Side-chain changes in a minibinder against a stress-response barrel protein

A tryptophan sat in a loop at one end of the binding site, just beyond a helical surface where leucines and alanines lay among polar side chains. The site belonged to a stress-response A/B barrel domain-containing protein from Flavobacteriaceae.

The target sequence, possibly one domain of that protein: MDNKVFYHNVFFWLKEPNSVEDCLAFETALQKFLNASIYTKTSAITKPAHTQREVVDNSYTYALLVSFETKAQHDLYQAEEAHQLFLKEAAYLWEKVQIFDSVAL

The starting binder, 63 residues with two helices: SDANYTPEQLAILEKAKKSYAETAKEMAKEVKEAKKNGKSSKDKEPILRAFVIFFLNLVKDRQ

Predicted complex (target, then binder):
Amino acid sequence: MDNKVFYHNVFFWLKEPNSVEDCLAFETALQKFLNASIYTKTSAITKPAHTQREVVDNSYTYALLVSFETKAQHDLYQAEEAHQLFLKEAAYLWEKVQIFDSVAL
Amino acid sequence: SDANYTPEQLAILEKAKKSYAETAKEMAKEVKEAKKNGKSSKDKEPILRAFVIFFLNLVKDRQ
């Protein structure tokens, strides 16, 4: 089993990124999932910082930045019932998700 | 798969695969029923797609 830290970085584009109600619903659902999950090493729910260099992509609404001790822990996180509940509560709020999974050197 | 799992981890993953598939099947019926009755399914269709995508990724271990 590979013991290298696994990073799971998920970028969400909401359908209505300026809707206070939709943003609150998304944040609430995601925080509830992270509170219930037992496999994460670190996690953070973040927004674009809006730094202005041309190479900075500020177009997403939220980024979920998660690390795991191993890839197996990441896969168990995806298998949690709390993850399914998060999809049920929040997937209708977004129009796009982009994921970058990476492994520590 | 590509990843090494313990038997206990494989059991958890297999159970989740079945749960995702059952939920996707139930949601597909709900979407079909909503369309048949002239009701909106726009909130449910993205959820159904997410469940289908995660089911396929879980089977192929590409989450």

Every structure and outcome here was computed, and none was checked by experiment. All changes were in the binder, and each mutant was built on, and compared with, the best design so far.

We began with Pro46 to Thr and Asp61 to Ser, both in the second helix. Pro46 rested on target Tyr92, while Asp61 formed a salt bridge with target Lys71 but lay near the like-charged Asp75. The pair was predicted to be neutral and was not kept. Thr46 still met Tyr92, and Ser61 had no lasting partner. Losing an attraction and a repulsion together may have evened out.

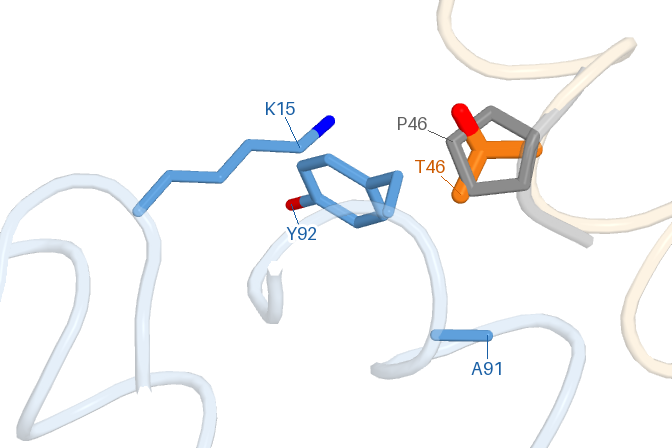
Pro46 to Thr, with the old side chain in gray, the new one in orange, and target Lys15, Ala91 and Tyr92 in blue. In every panel, a dashed line is a polar contact in that particular model; the description keeps to bonds found in a majority of the models.

The next mutant combined Gln9 to Glu, Leu13 to Val and Pro46 to Thr. In the first helix, Gln9 touched target Leu76, and Leu13 lay against Asp75 and Leu76. This was predicted to be deleterious. Glu9 and Thr46 kept their partners, but Val13 only grazed Leu76 and Ala79, suggesting that valine was too short to replace leucine.

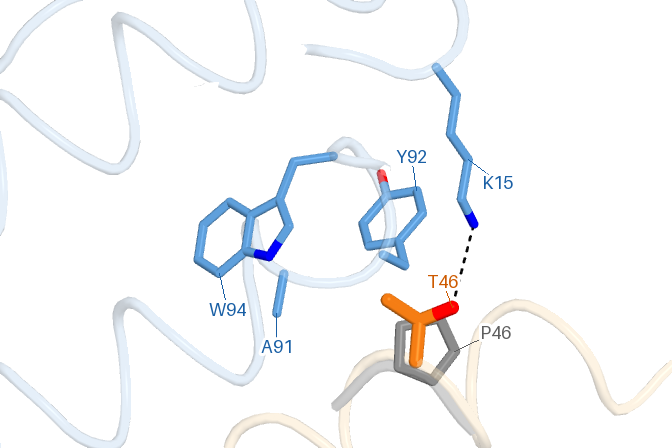
Pro46 to Thr near target Lys15, Ala91, Tyr92 and Trp94.

Then came Ala50 to Val and Leu58 to Phe in the second helix. Ala50 sat against target Leu87, and Leu58 had no regular contact. Predicted to be beneficial, this mutant became the best design so far. Val50 stayed on Leu87, which binder Tyr20 now touched too, and Phe58 reached target Ala79. Larger nonpolar side chains probably filled the interface better, though neither was tested alone.

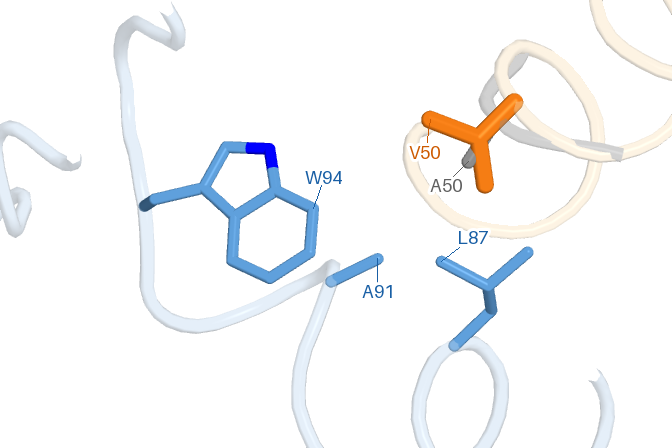
Ala50 to Val beside target Leu87, Ala91 and Trp94.

That design received Gln9 to Glu, Ala11 to Lys and Ile47 to Ala. Gln9 lay on target Leu76, Ala11 had no steady partner, and Ile47 leaned on target Lys88. The prediction was neutral, so nothing was carried forward. Glu9 kept Leu76, Lys11 stayed free, and Ala47 scarcely reached the target. New hydrogen bonds, from binder Ser19 to target Glu81 and binder Thr23 to target Gln84, may have offset packing lost around Leu87.

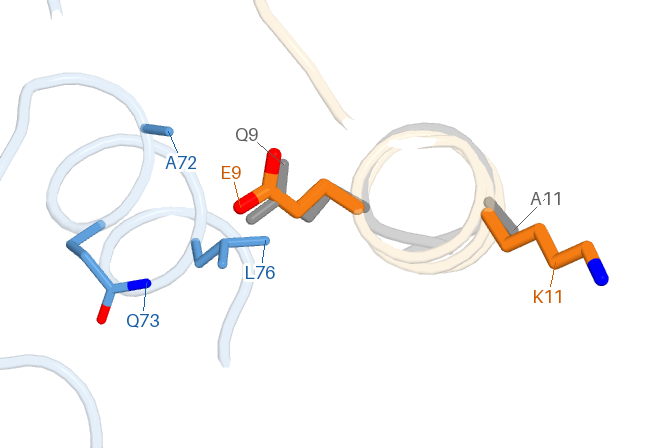
Gln9 to Glu and Ala11 to Lys, with target Ala72, Gln73 and Leu76.

Ala16 to Glu and Ser19 to His altered the middle of the first helix, where Ala16 nestled against target Ala79 and Ser19 hydrogen-bonded to target Gln84. The predicted effect was strongly deleterious. No reliable binding arrangement emerged, so it is only an inference that the larger side chains crowded a close approach between helices.

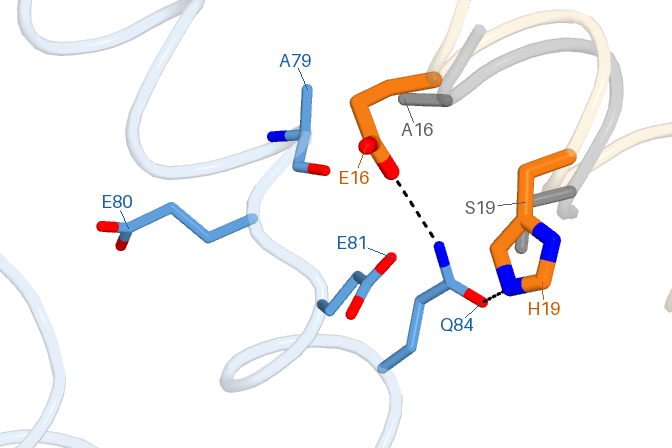
Ala16 to Glu and Ser19 to His, with target Ala79, Glu81 and Gln84.

Gln9 to Phe and Ile12 to Val replaced residues that both touched target Leu76. This too was predicted to be strongly deleterious, and the binder could not be placed with confidence. A bulky ring, a shortened neighbour or both may have spoiled the fit around that leucine.

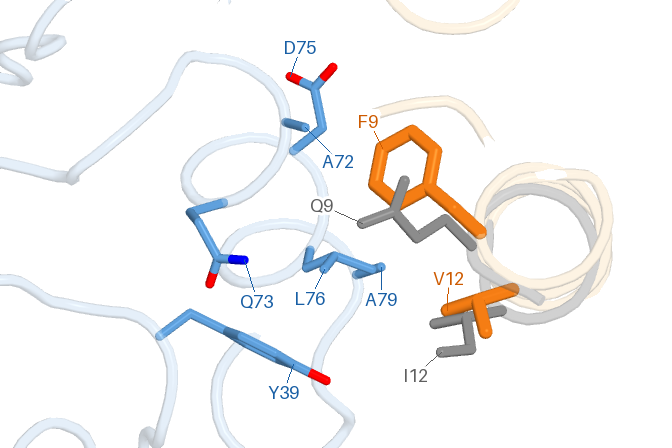
Gln9 to Phe and Ile12 to Val, with target Tyr39, Ala72, Leu76 and Ala79.

Another mutant joined Gln9 to Glu, Ile47 to Ala and Val50 to Ile, at positions touching target Leu76, Lys88 and Leu87 respectively. It was predicted to be neutral and was set aside. Glu9 stayed on Leu76, Ala47 only brushed Tyr92, and Ile50 shifted to target Ala91 and Trp94. Packing seemed to have been redistributed without a net gain.

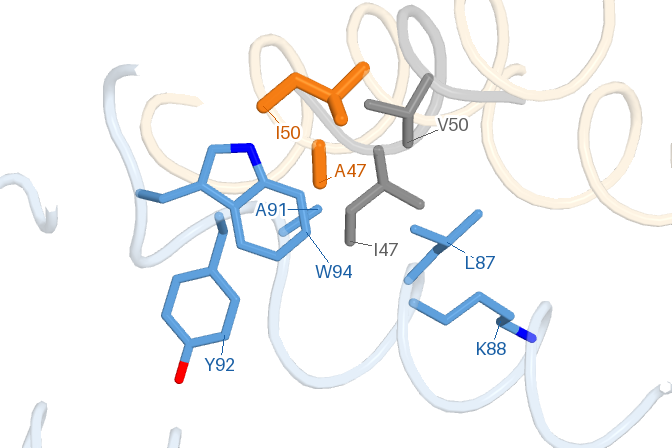
Val50 to Ile and Ile47 to Ala, with target Leu87, Lys88, Ala91, Tyr92 and Trp94.

Leu13 to Met, Ala16 to Gln and Phe51 to Tyr involved both helices. Leu13 covered target Asp75 and Leu76, Ala16 met Ala79, and Phe51 lay across Gln84, Leu87 and Lys88. Together they were predicted to be strongly deleterious, leaving no trustworthy complex to inspect. Enlarging Ala16 had again accompanied a large setback, consistent with tight space there, although the other changes could have contributed.

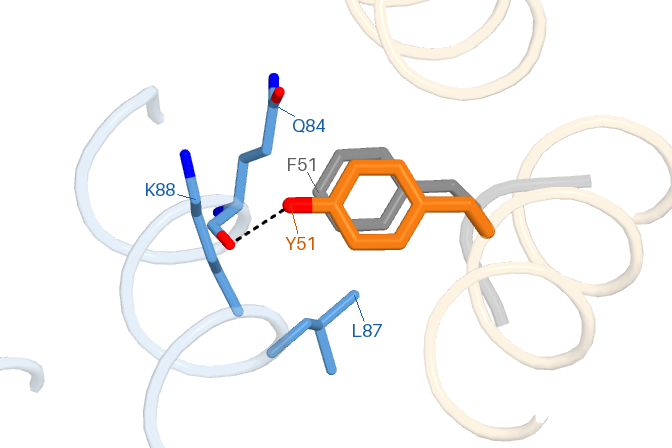
Phe51 to Tyr, with target Gln84, Leu87 and Lys88.

Next, Ile47 to Ala was paired with Arg62 to Thr. Ile47 leaned on target Lys88, while Arg62, near the binder's end, had no settled contact. The pair was predicted to be strongly beneficial, and both changes were kept. Thr62 settled against target Asp75, and Ala47 skimmed Ala91 and Tyr92. Elsewhere, binder Thr23 hydrogen-bonded to Gln84, Met27 met Lys88, and Val50 reached Trp94. Smaller side chains may have let the helices seat better. Since Ala47 had appeared in neutral mutants, Thr62 or the combination was the likelier cause.

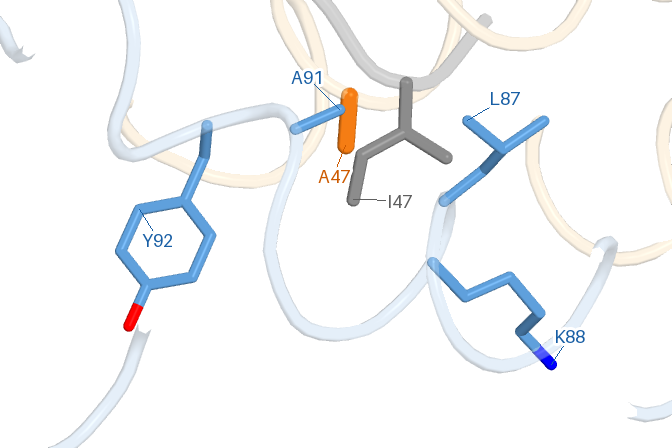
Ile47 to Ala near target Leu87, Lys88, Ala91 and Tyr92.

On this new background came Met27 to Asp and Phe54 to Leu. Met27 lay along target Lys88, and Phe54 pressed on target His83 and Leu87. The computed outcome was strongly deleterious, with no dependable placement of the binder. Aspartate lacks methionine's nonpolar reach and leucine lacks phenylalanine's broad face, so either could have cost packing.

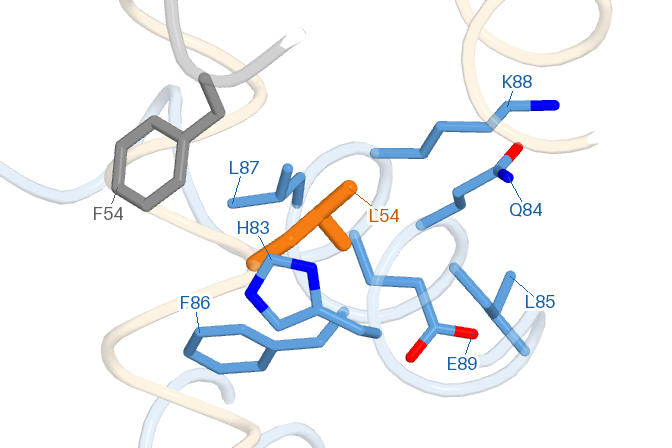
Phe54 to Leu, with the mutant laid onto the earlier design's pose, near target His83, Gln84 and Leu87.

Ser19 to Tyr and Asp43 to Leu followed. Ser19 hydrogen-bonded to target Gln84, and Asp43 touched target Tyr92. These changes were also predicted to be strongly deleterious. Leu43 kept Tyr92, while Tyr19 lay against Glu81 and Gln84 without the hydrogen bond. Trading a small polar contact for bulk was a plausible cause.

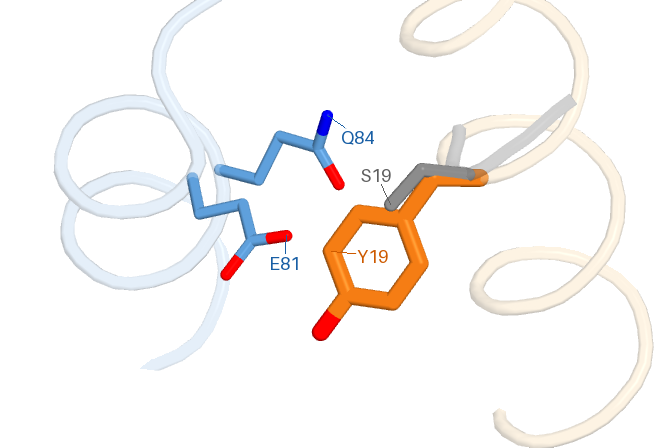
Ser19 to Tyr beside target Glu81 and Gln84.

Leu13 to Ser and Thr62 to Arg changed residues that shared target Asp75, with Leu13 also covering Leu76. The mutant was predicted to be strongly deleterious, and its position on the target was uncertain. It removed a nonpolar side chain and undid part of the previous gain, so both changes may have mattered.

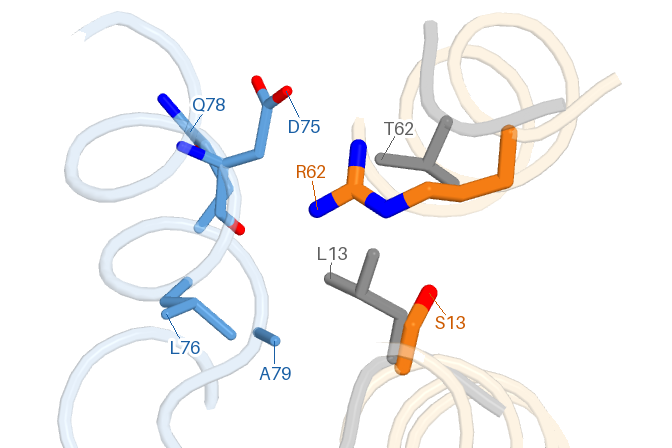
Thr62 to Arg and Leu13 to Ser, with target Asp75, Leu76, Gln78 and Ala79.

We turned to Met27 to Tyr, Pro46 to Met and Phe54 to His. Met27 touched target Lys88, Pro46 now only grazed target Lys15, and Phe54 met His83 and Leu87. The set was predicted to be deleterious. Tyr27 hardly reached Lys88, although Met46 rested on Lys15, and His54 kept the old ring's partners while hydrogen-bonding to Gln78 and His83. Those bonds may not have repaid the cost of taking a polar ring out of water.

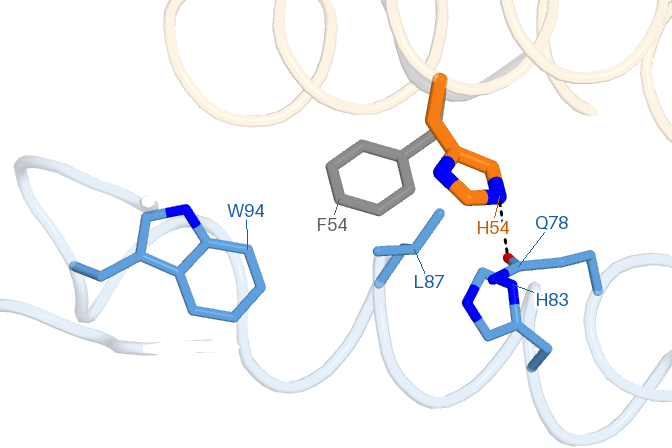
Phe54 to His among target Gln78, His83, Leu87 and Trp94.

Tyr20 to Phe, Phe51 to His and Phe58 to Ile all replaced aromatic residues. Tyr20 hydrogen-bonded to target His83 and the Gln78 backbone and touched Gln84. Phe51 spanned Gln84, Leu87 and Lys88, and Phe58 covered Gln78 and Ala79. The prediction was strongly deleterious. Phe20 touched Ala79 and Gln84 but, lacking a hydroxyl, lost the hydrogen bonds. His51 retained only Gln84, and Ile58 only Gln78. Any of these losses could have contributed.

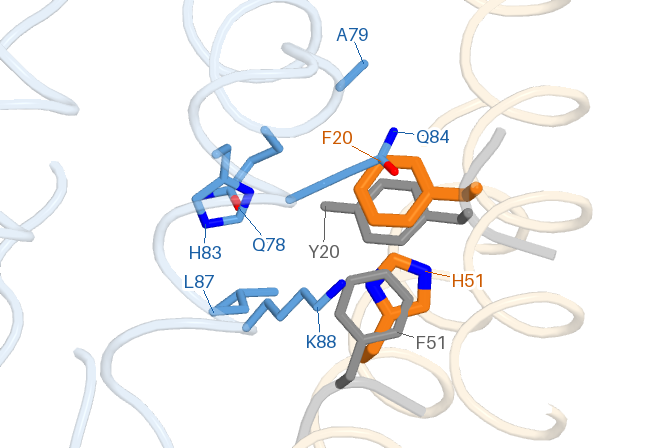
Tyr20 to Phe and Phe51 to His, with target Gln78, His83, Gln84 and Leu87.

In Ser19 to Arg with Lys60 to Ala, the serine had bonded to target Gln84 and the lysine had no stable partner. This mutant was predicted to be deleterious. Ala60 stayed clear, while Arg19 lay against Glu81 and Gln84 and formed a salt bridge with Glu81. That apparently did not make up for the hydrogen bonds to Gln84 lost at binder positions 19 and 23.

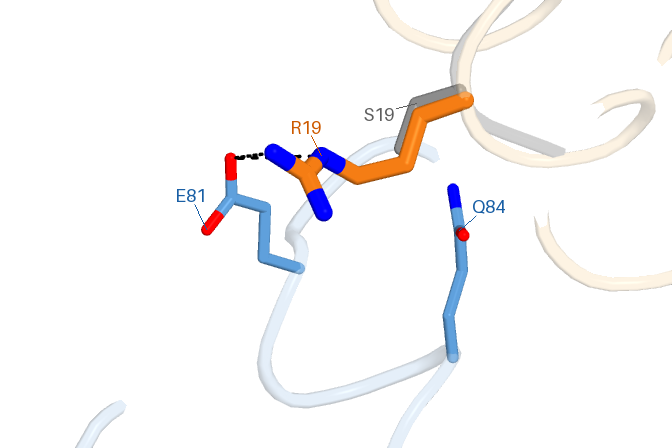
Ser19 to Arg beside target Glu81 and Gln84.

Phe58 to Tyr came with Asp61 to Pro. Phe58 covered target Gln78 and Ala79, whereas Asp61 by now only brushed Lys71 and Asp75. A strongly deleterious effect was predicted. Tyr58 kept only Gln78, Pro61 had no lasting contact, and packing on target His83 and Lys88 thinned. Proline may have distorted the helix, or the added hydroxyl may have suited Ala79 poorly.

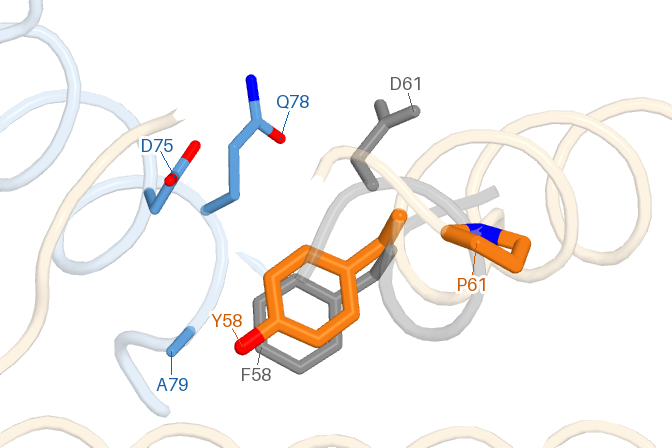
Phe58 to Tyr and Asp61 to Pro, with target Asp75, Gln78 and Ala79.

Gln9 to Glu and Pro46 to Thr returned alongside Val52 to Ile. Gln9 touched target Leu76, Pro46 grazed target Lys15, and Val52 had no regular target contact. The combination was predicted to be beneficial and became the best design so far. Glu9 remained on Leu76, Thr46 met Tyr92, and Ile52 stayed off the target. The contacts did not clearly explain the gain, as Glu9 and Thr46 had both appeared earlier without improvement.

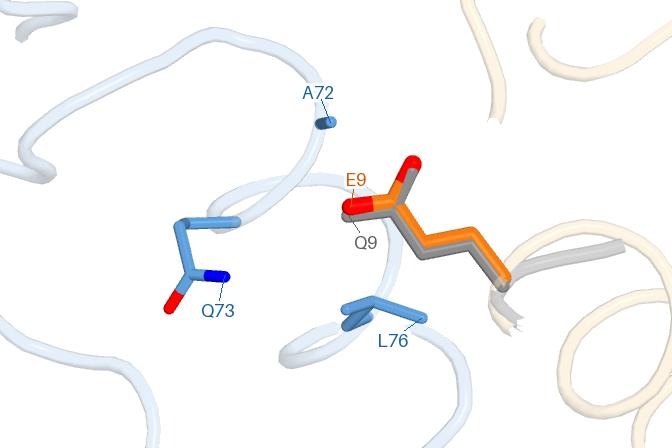
Gln9 to Glu near target Ala72, Gln73 and Leu76.

Glu30 to Tyr and Phe58 to Ile were made on that design. Glu30 formed a salt bridge with target Lys88, and Phe58 lay over Gln78 and Ala79. The pair was predicted to be strongly deleterious. Tyr30 found no partner, Ile58 kept only Gln78, and binder Met27 and Thr62 lost their packing. Every replacement of Phe58 had given up Ala79, which suggested that this contact mattered, though the missing salt bridge could have counted as much.

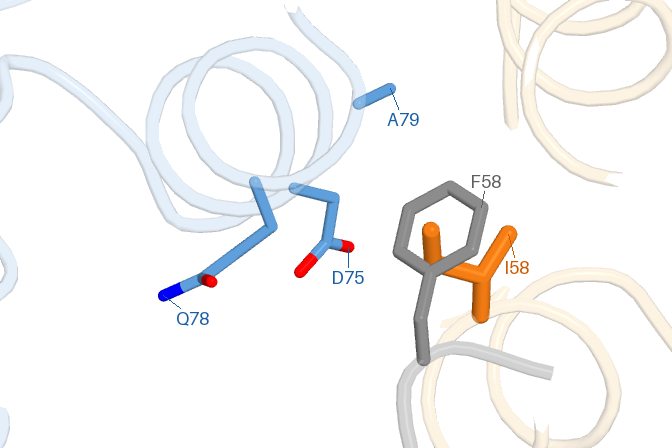
Phe58 to Ile beside target Asp75, Gln78 and Ala79.

The best design overall therefore carried Gln9 to Glu, Pro46 to Thr, Ile47 to Ala, Ala50 to Val, Val52 to Ile, Leu58 to Phe and Arg62 to Thr. Together these were predicted to be strongly beneficial relative to the start, with a confidently modelled interface.

Its sequence: SDANYTPEELAILEKAKKSYAETAKEMAKEVKEAKKNGKSSKDKETALRVFIIFFLNFVKDTQ

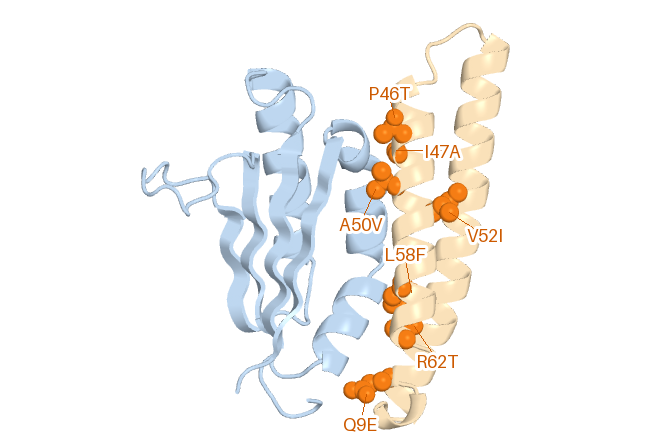
The whole final complex, with the target in pale blue, the binder in pale orange and side chains that differ from the start as orange spheres.

What did this target want from a binder? Because changes came in groups, each preference remained an inference. Along the binder's first helix, the predictions favored nonpolar Ile12 and Leu13 around target Leu76, a small Ala16 against Ala79, and compact hydrogen-bonding Ser19 and Thr23 at Gln84. They also favored Tyr20, whose hydroxyl could reach target His83 and the Gln78 backbone, with Met27 and Glu30 meeting the stalk and charge of target Lys88.

Along the second helix, they favored phenylalanines at 51, 54 and 58 over the target surface from Gln78 to Trp94, a modest nonpolar Val50 by Ala91 and Trp94, and Thr62 against Asp75 in company with a small Ala47. They argued against bulk at binder positions 16 and 19, shorter side chains at 12 and 13, smaller or more polar replacements for the phenylalanines, and proline late in the second helix. An added hydrogen bond or salt bridge brought no predicted benefit in mutants that also gave up Ser19 or Phe54.